Editing an antibody Fv against GldH

The target, gliding motility lipoprotein GldH from Bacteroidales (possibly one domain of it): MKIRSKVLLLFFFGGLMCSCAKNNYEPSVQWFKFNCRNTQKSFNIDFSLRVSATYKDETLPVMLEILSPSGIRYRDTLKIPVRQQGGDGLTTVVRSGVWRDILWHYRKNVSFPLTGRWLFTIYYLEPGTKEGKIKEFKLKVQ

The starting Fv: VH: QVQLKQSGPGLVQPGGSLSITCTVSGFSLSDNVMHWVRQSPGKGLEWLGVIYVLGQTAYNTPFTSRLSINKDNSKSQVFFKMNSLQSNDTAIYYCARFVYSPGDKDGYWGQGTLVTVSA VL: DIQMTQSPVILSVSPGERVSFSCRASQSLYNFLHWYQQRTNGSPRLLIKYASILASGIPSRFSGSGSGTDFTLSINSVESEDIADYYCQQDMYQILTFGAGTKLELK

Here is the predicted structure of the unmutated complex.
């Protein structure tokens, strides 16, 4: 079987705000829905989360799965920066008491080549570390 | 109520062709991916291939030259065809809807179709 | 292809006992591992999805654990209806593969 995630290679132009996905939370996985109504519109994909100030690693490793309306899956391992603001302007880190608030600009100006439901699933690659240390995880397609 | 109903058992001569129709109800093929799996004493459960929502297919490597999966969304039917069968193709063949994400409904399997390739 | 090794081949138990089924993969699956039950003359039935998530309608006596290459299915108190074959299946890699199964039988 050859599952090709070429769909993501076609996403990268223009931008309009789309509705936020509803978050469904399980101990080692979260998912977010996005309804694409126009394949010519461009969007930004951002992650926001709250991380305990005592979280020691520079990154939070996750697997991102994107399920297209056609059923084709794309999977990629991401290292979300969670400790220091990135020099490239893609990461904002703000200390708020015992928490750090993270905004990470994952993709800019992407488009989706199919109308319909797109499902973004986050799998925490270190599931024991997220309990009590990772909160308010959100993915926004805007 | 989700159901996957497969056409009945087949007896195939060596070198012959196999056709199985999987008729689904309780969900739409225009929104769901369909898989085929077979089960034999020699190789156990073996994934054969998939047909995606828009009709693209992918097949397990040994079957790429002799397997064809098609569908008709308006009839809620998936068609499995395999050519050049030999005795080691004797198995129970299943159509199935797999789980796609942690939040989706669980997978469903057809009742299976026993296919015997007589020597 | 990813090899899936299940052990033991046969588990013989009395009702009420706790049992565990092992599945090992030749490469990391992360948590993209599913468990199925198959009773005699039945089709496979999903028990556990994504290593540890109980499928709908499955009794709470079933549980799954593990990640990476080592996975475990457990039944904390075996009932007679649990007599079946149990399979693990991966969907991390392009060609989906199943383990050879573990048979659960009564003593």
């Amino acid at each position: 079987m050859k599952i090709r995630s070429k769909v993501l290679l076609l996403f990268f132009f223009g931008g309009l705000m789309c509705s936020c996905a509803k978050n469904n939370y399980e101990p080692s996985v979260q998912w977010f829905k996005f309804n694409c109504r126009n394949t010519q519109k461009s969007f930004n994909i951002d992650f926001s989360l709250r991380v305990s100030a005592t979280y020691k690693d520079e990154t939070l490793p996750v697997m991102l799965e994107i399920l297209s309306p056609s059923g084709i899956r794309y999977r990629d391992t991401l290292k979300i920066p969670v400790r220091q603001q990135g020099g490239d302007g893609l990461t904002t880190v703000v200390r708020s008491g015992v928490w750090r608030d993270i905004l990470w600009h994952y993709r800019k100006n992407v488009s989706f080549p199919l109308t319909g439901r797109w499902l973004f699933t986050i799998y925490y690659l270190e599931p024991g570390t997220k309990e009590g240390k990772i909160k308010e995880f959100k993915l926004k397609v805007q | 109520q989700v159901q996957l109903k497969q056409s009945g058992p087949g007896l195939v001569q060596p070198g012959g062709s196999l056709s199985i129709t999987c008729t689904v109800s309780g969900f739409s093929l225009s929104d769901n991916v369909m898989h085929w799996v077979r089960q034999s004493p020699g190789k156990g459960l073996e994934w054969l291939g998939v047909i995606y929502v828009l009709g693209q297919t992918a097949y397990n490597t040994p079957f790429t030259s002799r397997l064809s999966i098609n569908k008709d969304n308006s009839k809620s039917q998936v068609f499995f065809k395999m050519n050049s069968l030999q005795s080691n193709d004797t198995a129970i063949y299943y159509c199935a809807r797999f789980v796609y994400s942690p939040g989706d409904k669980d997978g469903y399997w057809g009742q299976g179709t026993l296919v015997t390739v007589s020597a | 292809d990813i090899q899936m090794t299940q052990s033991p081949v046969i588990l013989s138990v009395s009702p009420g006992e706790r049992v565990s089924f092992s599945c090992r993969a030749s490469q990391s699956l992360y948590n993209f591992l599913h468990w199925y039950q198959q009773r005699t003359n039945g089709s496979p039935r999903l028990l556990i999805k994504y290593a540890s998530i109980l499928a709908s309608g499955i009794p709470s006596r079933f549980s799954g654990s593990g990640s990476g290459t080592d996975f475990t299915l457990s039944i904390n108190s075996v009932e007679s209806e649990d007599i079946a074959d149990y399979y693990c299946q991966q969907d991390m890699y392009q060609i989906l593969t199943f383990g050879a199964g573990t048979k659960l039988e009564l003593k």

The site centres on the target's strand residues M63, G71, I72, R73, R75 and Y123, with S70 and L125 in neighbouring loops. It offers positive charges, hydrophobic side chains and exposed backbone. Binder residues always carry VH or VL and are numbered sequentially along each chain; unmarked residues are the target's. All structures and binding effects here come from computation, not measurement. Each candidate is made from the running best, initially the starting Fv, and compared with it.

1. Problem: VH D104, in CDR-H3, forms a salt bridge with R117. Could VH D104E boost affinity for the target? Solution: No, predicted binding stays about level. The longer glutamate keeps that bridge and also reaches K33, but the extra pairing seems to add little, perhaps because water competes for these charges. The edit is set aside.

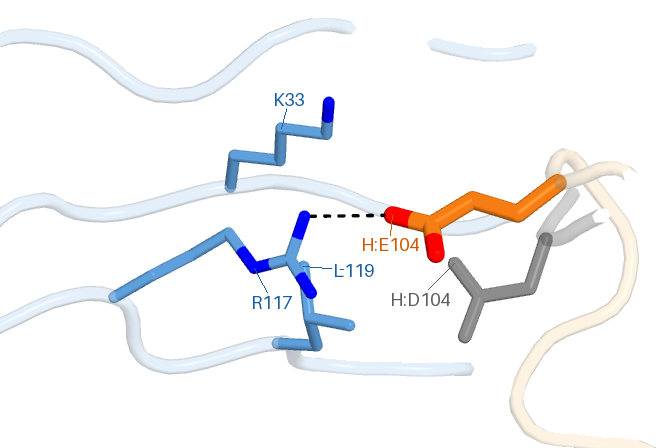
VH D104E near K33 and R117, with the old side chain gray, the new one orange and target residues blue. The close-ups each come from a single predicted structure, whose polar contacts are dashed; the text follows the consensus of the predictions, so the two can differ.

2. Problem: VH M34 has no steady contact, and VH A58 touches M1. VH Y100 lies against L67 and R73, with a backbone hydrogen bond to R73. VL D91 forms salt bridges with R73 and R75 and a backbone hydrogen bond to R75. Is VH M34I/A58L/Y100A with VL D91S predicted to be the better binder? Solution: No, it is predicted far worse, and no reliable pose emerges. Removing both a ring and a charge beside R73 may be costly, but the edits' effects cannot be separated.

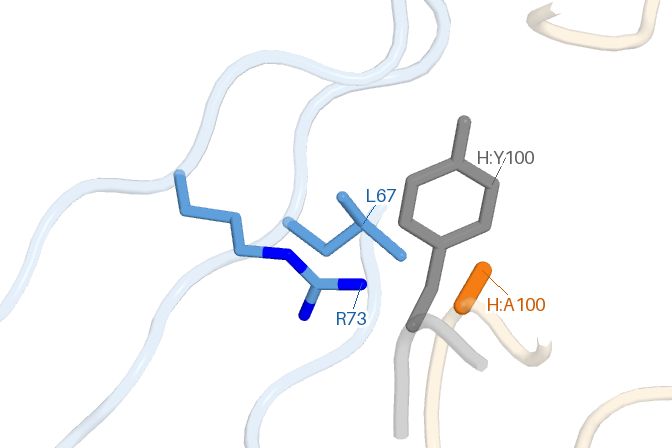
VH Y100A beside L67 and R73.

3. Problem: VL Y50, in CDR-L2, only grazes R73 and Y123. Would VL Y50S be expected to bind less well than the running best? Solution: Yes, less well, and its placement on the target is uncertain. Such light contacts do not explain the loss; the ring may support neighbouring loops in a way serine cannot.

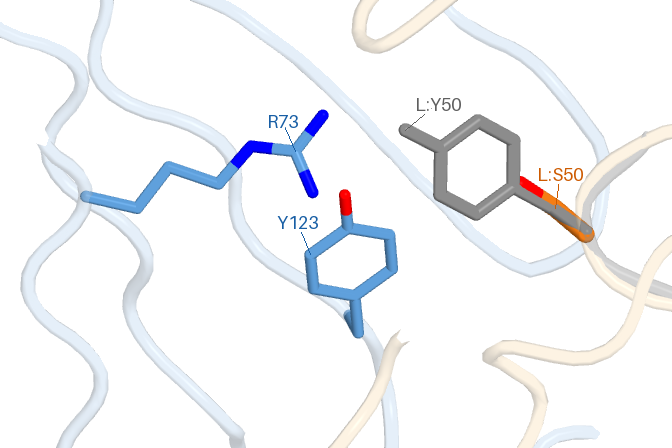
VL Y50S near R73 and Y123, with the two designs superimposed.

4. Problem: VH P102, in CDR-H3, rests against V29, W31 and T121. Is predicted binding diminished by VH P102V? Solution: Yes, it is diminished, with no dependable pose. Valine is also nonpolar, so the loss may reflect proline's ability to restrain the loop backbone.

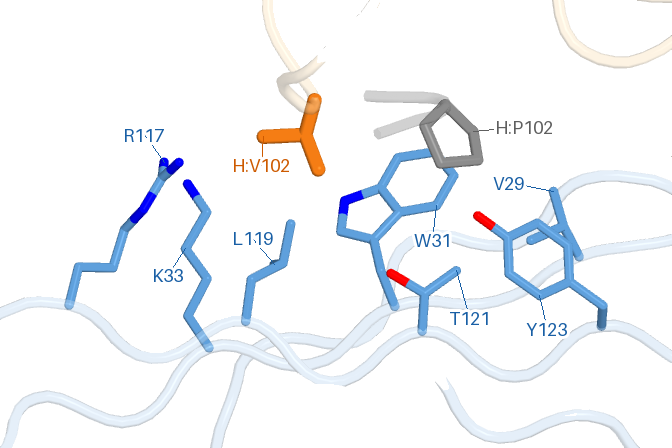
VH P102V near V29, W31 and T121, with the two designs superimposed.

5. Problem: VH V53, in CDR-H2, touches S70 and shares a backbone-to-backbone hydrogen bond with it. Could VH V53L strengthen binding? Solution: Yes, it is predicted to. Leucine keeps both contacts and also covers G71, where the absence of a side chain probably leaves room for a longer hydrophobic group. The pose shifts, parting VH P102 from W31 and VH D104 from R117. This candidate becomes the running best.

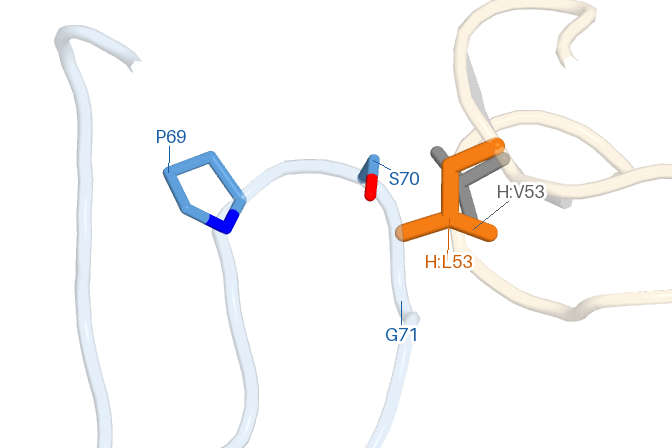
VH V53L beside P69, S70 and G71, with the two designs superimposed.

6. Problem: VL D91, in CDR-L3, now has a salt bridge with R73 and a backbone hydrogen bond to R75. Is VL D91S alone predicted to be the better binder? Solution: No, it is predicted worse. Serine keeps the backbone bond but loses the salt bridge, the likely cause. As the pose moves, VH Y100 regains its backbone bond to R73 but leaves L67, and VH V33 leaves G71.

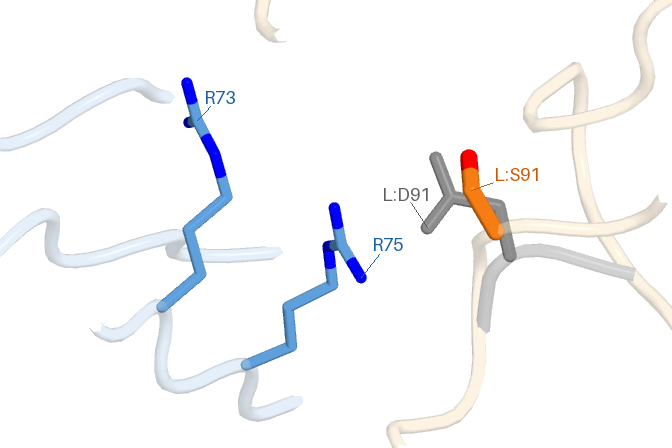
VL D91S facing R73 and R75.

7. Problem: VL N31, in CDR-L1, now just brushes P27. Would VL N31Y be expected to bind less well than the running best? Solution: No, it is expected to bind better. Tyrosine lies against P27 and L125 and hydrogen-bonds to the backbone of Y124, while a shift in pose restores the backbone bond from VH Y100 to R73. A broad ring with a polar tip appears to suit this mixed surface. The edit is carried forward.

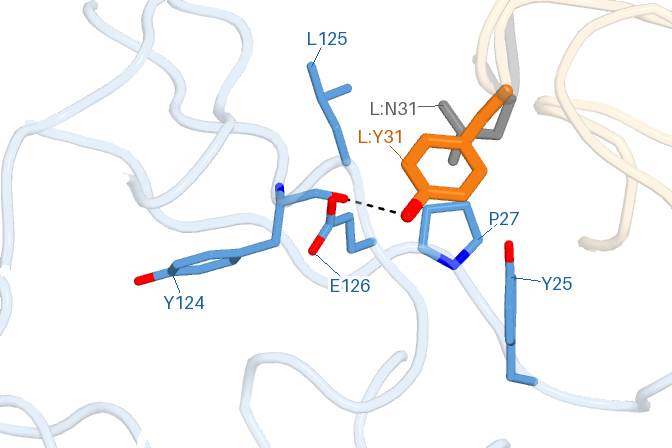
VL N31Y among P27, Y124 and L125, with the two designs superimposed.

8. Problem: VH S101 grazes Y123, and VH G103 makes no lasting contact. VL Y30 covers M63 and L125, while VL I53 meets F11, E26 and P27. Is predicted binding diminished by VH S101E/G103Y with VL Y30D/I53E? Solution: Yes, greatly, and the complex cannot be placed with confidence. Acids on largely nonpolar patches, repulsion from E26 or crowding in CDR-H3 could each contribute, but none is tested alone.

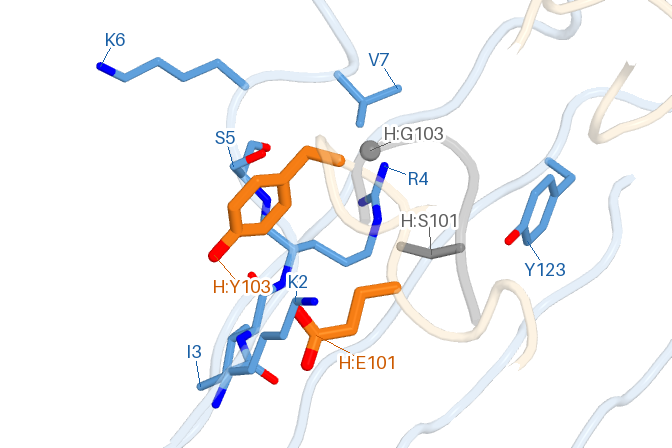
VH S101E/G103Y near Y123 and target residues K2 to V7, with the two designs superimposed.

9. Problem: VL Q94, in CDR-L3, no longer has a steady contact with the target. Could VL Q94N boost affinity? Solution: No, predicted binding stays about level. The shorter amide finds no partner either, which probably explains the indifference, and VL I53 loses touch with E26. The running best stands.

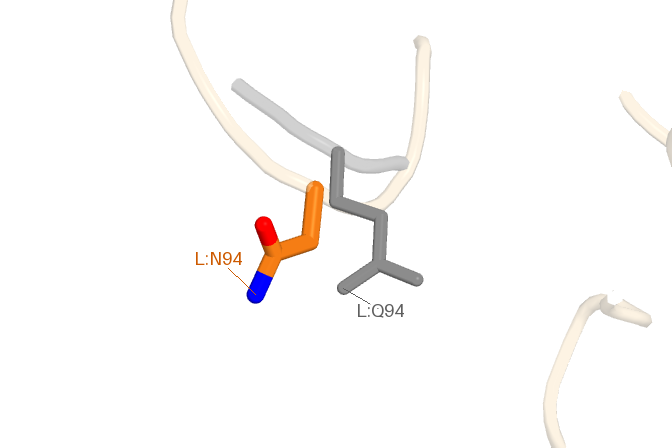
Close-up of VL Q94N, with no target residue near enough to draw.

10. Problem: VL M92 touches M63 and makes a backbone hydrogen bond to R75; VH D104, VL Y93 and VL Q94 have no steady partners. Is VH D104E with VL M92L/Y93E/Q94N predicted to be the better binder? Solution: Yes, it is predicted better, and all of these edits are kept. In a shifted pose, VL L92 retains the R75 bond but leaves M63. VL E93 makes a backbone hydrogen bond to R73, and VL N94 bonds to both the backbone and side chain of R73. VH E104 has no steady contact, and VH Y100 lets go of L67 and R73. The denser CDR-L3 network around R73 plausibly explains the gain. VH D104E and VL Q94N were each about neutral in earlier designs, but no single edit can be credited here.

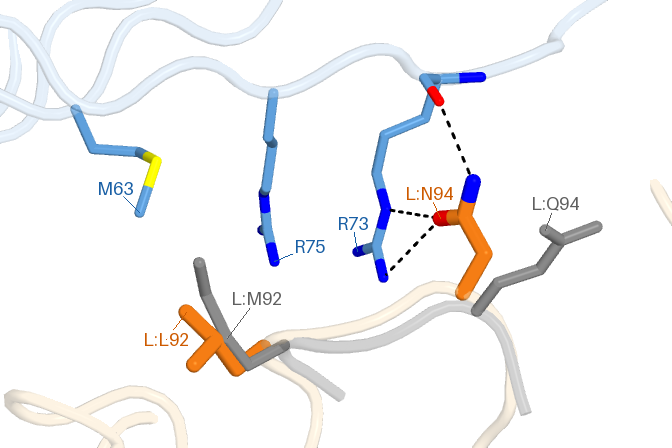
VL M92L/Q94N near M63, R73 and R75.

11. Problem: VL Y30, in CDR-L1, sits against M63 and L125. Would VL Y30L be expected to bind less well than the running best? Solution: Yes, far less well. Leucine still touches both residues, but the pose shifts: VL Y31 loses its bond to Y124 and VL I53 leaves P27, though VH P102 gains contact with Y123. The aromatic ring may set the spacing that neighbouring contacts need.

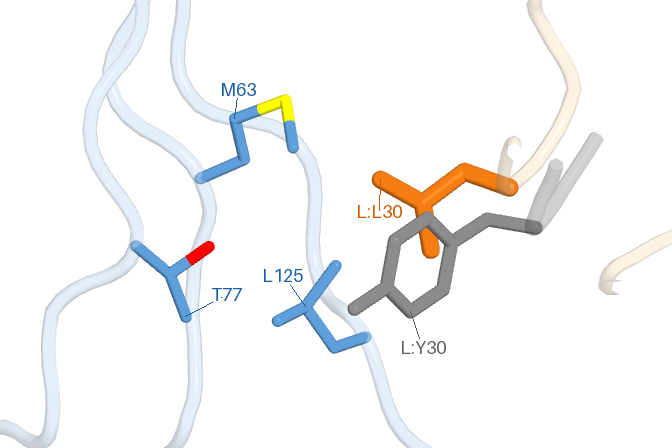
VL Y30L beside M63, T77 and L125.

12. Problem: VL D91 now makes backbone hydrogen bonds to both R73 and R75, plus the R73 salt bridge. Is predicted binding diminished by VL D91S in this setting? Solution: Yes, it is diminished. The pose moves, and serine keeps only the R75 bond. The added CDR-L3 contacts apparently cannot replace the acid.

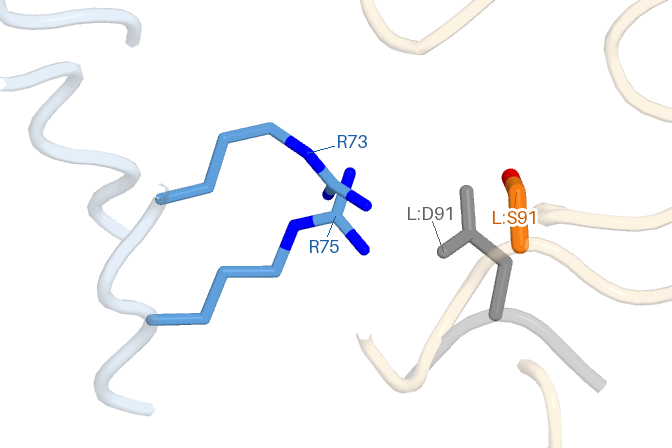
VL D91S beside R73 and R75.

13. Problem: VL D91 still holds R73 and R75 in the running best. Could VL D91P boost affinity? Solution: No, it is predicted to reduce binding. Proline likewise keeps only the R75 backbone bond. In the altered pose, VL F32 leaves R75 and VL N94 loses a hydrogen bond to R73. VH Y100 and VH E104 pick up R73, the latter by a salt bridge, and VH P102 meets Y123, without making up the loss. Together, serine and proline suggest that the negative charge is best placed at VL position 91.

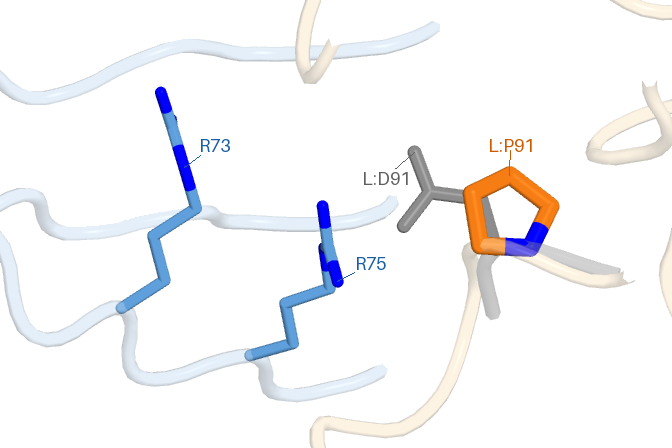
VL D91P beside R73 and R75.

14. Problem: VH Y52 lies on G71 and I72, VL Y30 covers M63 and L125, VL D91 holds R73 and R75, and VL N94 hydrogen-bonds to R73. Is VH Y52F with VL Y30N/D91S/N94I predicted to be the better binder? Solution: No, it is predicted far worse and yields no trustworthy pose. VL D91S was already unfavourable alone, and losing the VL Y30 ring and VL N94 amide may add to the cost. The effect of VH Y52F remains unknown.

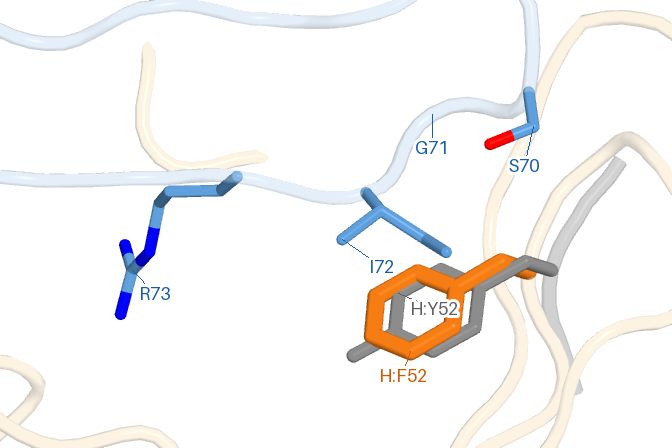
VH Y52F near S70, G71, I72 and R73, with the two designs superimposed.

The overall best is candidate 10, carrying VH V53L/D104E and VL N31Y/M92L/Y93E/Q94N. It is predicted to bind far better than the starting Fv, with a confidently modelled interface.

Its sequence: VH: QVQLKQSGPGLVQPGGSLSITCTVSGFSLSDNVMHWVRQSPGKGLEWLGVIYLLGQTAYNTPFTSRLSINKDNSKSQVFFKMNSLQSNDTAIYYCARFVYSPGEKDGYWGQGTLVTVSA VL: DIQMTQSPVILSVSPGERVSFSCRASQSLYYFLHWYQQRTNGSPRLLIKYASILASGIPSRFSGSGSGTDFTLSINSVESEDIADYYCQQDLENILTFGAGTKLELK

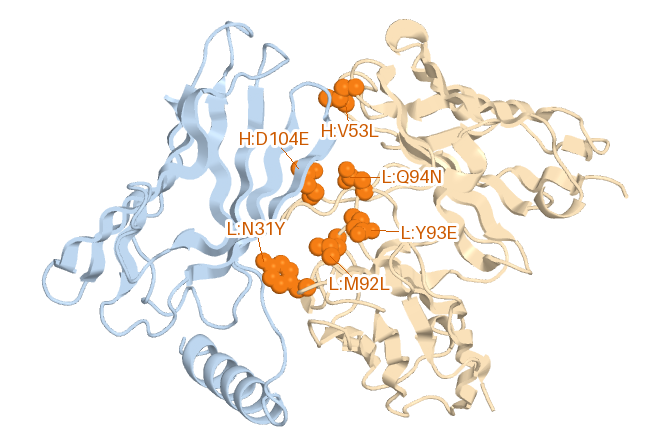
The whole final complex, with the target pale blue, the binder pale orange and side chains that differ from the start as orange spheres.

The predictions favor a binder that grips R73 and R75 through CDR-L3, with aspartate at VL 91, backbone hydrogen bonds from VL 91 to 93 and, in this combination, a small amide at VL 94. They favor aromatic rings across the adjoining surface: VL Y30 on M63 and L125, VL Y31 on P27 and Y123 with a bond to the Y124 backbone, and VL F32 on M63, R75 and Y123. VL Y50 and VL I53 add nonpolar cover on P27, while VL S52 bonds to the Y25 backbone. Around S70, G71 and I72, the favored design places VH V33, VH Y52, VH L53 and VH L54, with leucine preferred to valine at VH 53.

The predictions argue against removing the VL D91 charge or trading the tyrosines at VL 30 and VL 50 for smaller side chains. Replacing VH P102 with valine is also disfavored, at least in the starting Fv, and an extra salt bridge to K33 brings no clear predicted gain.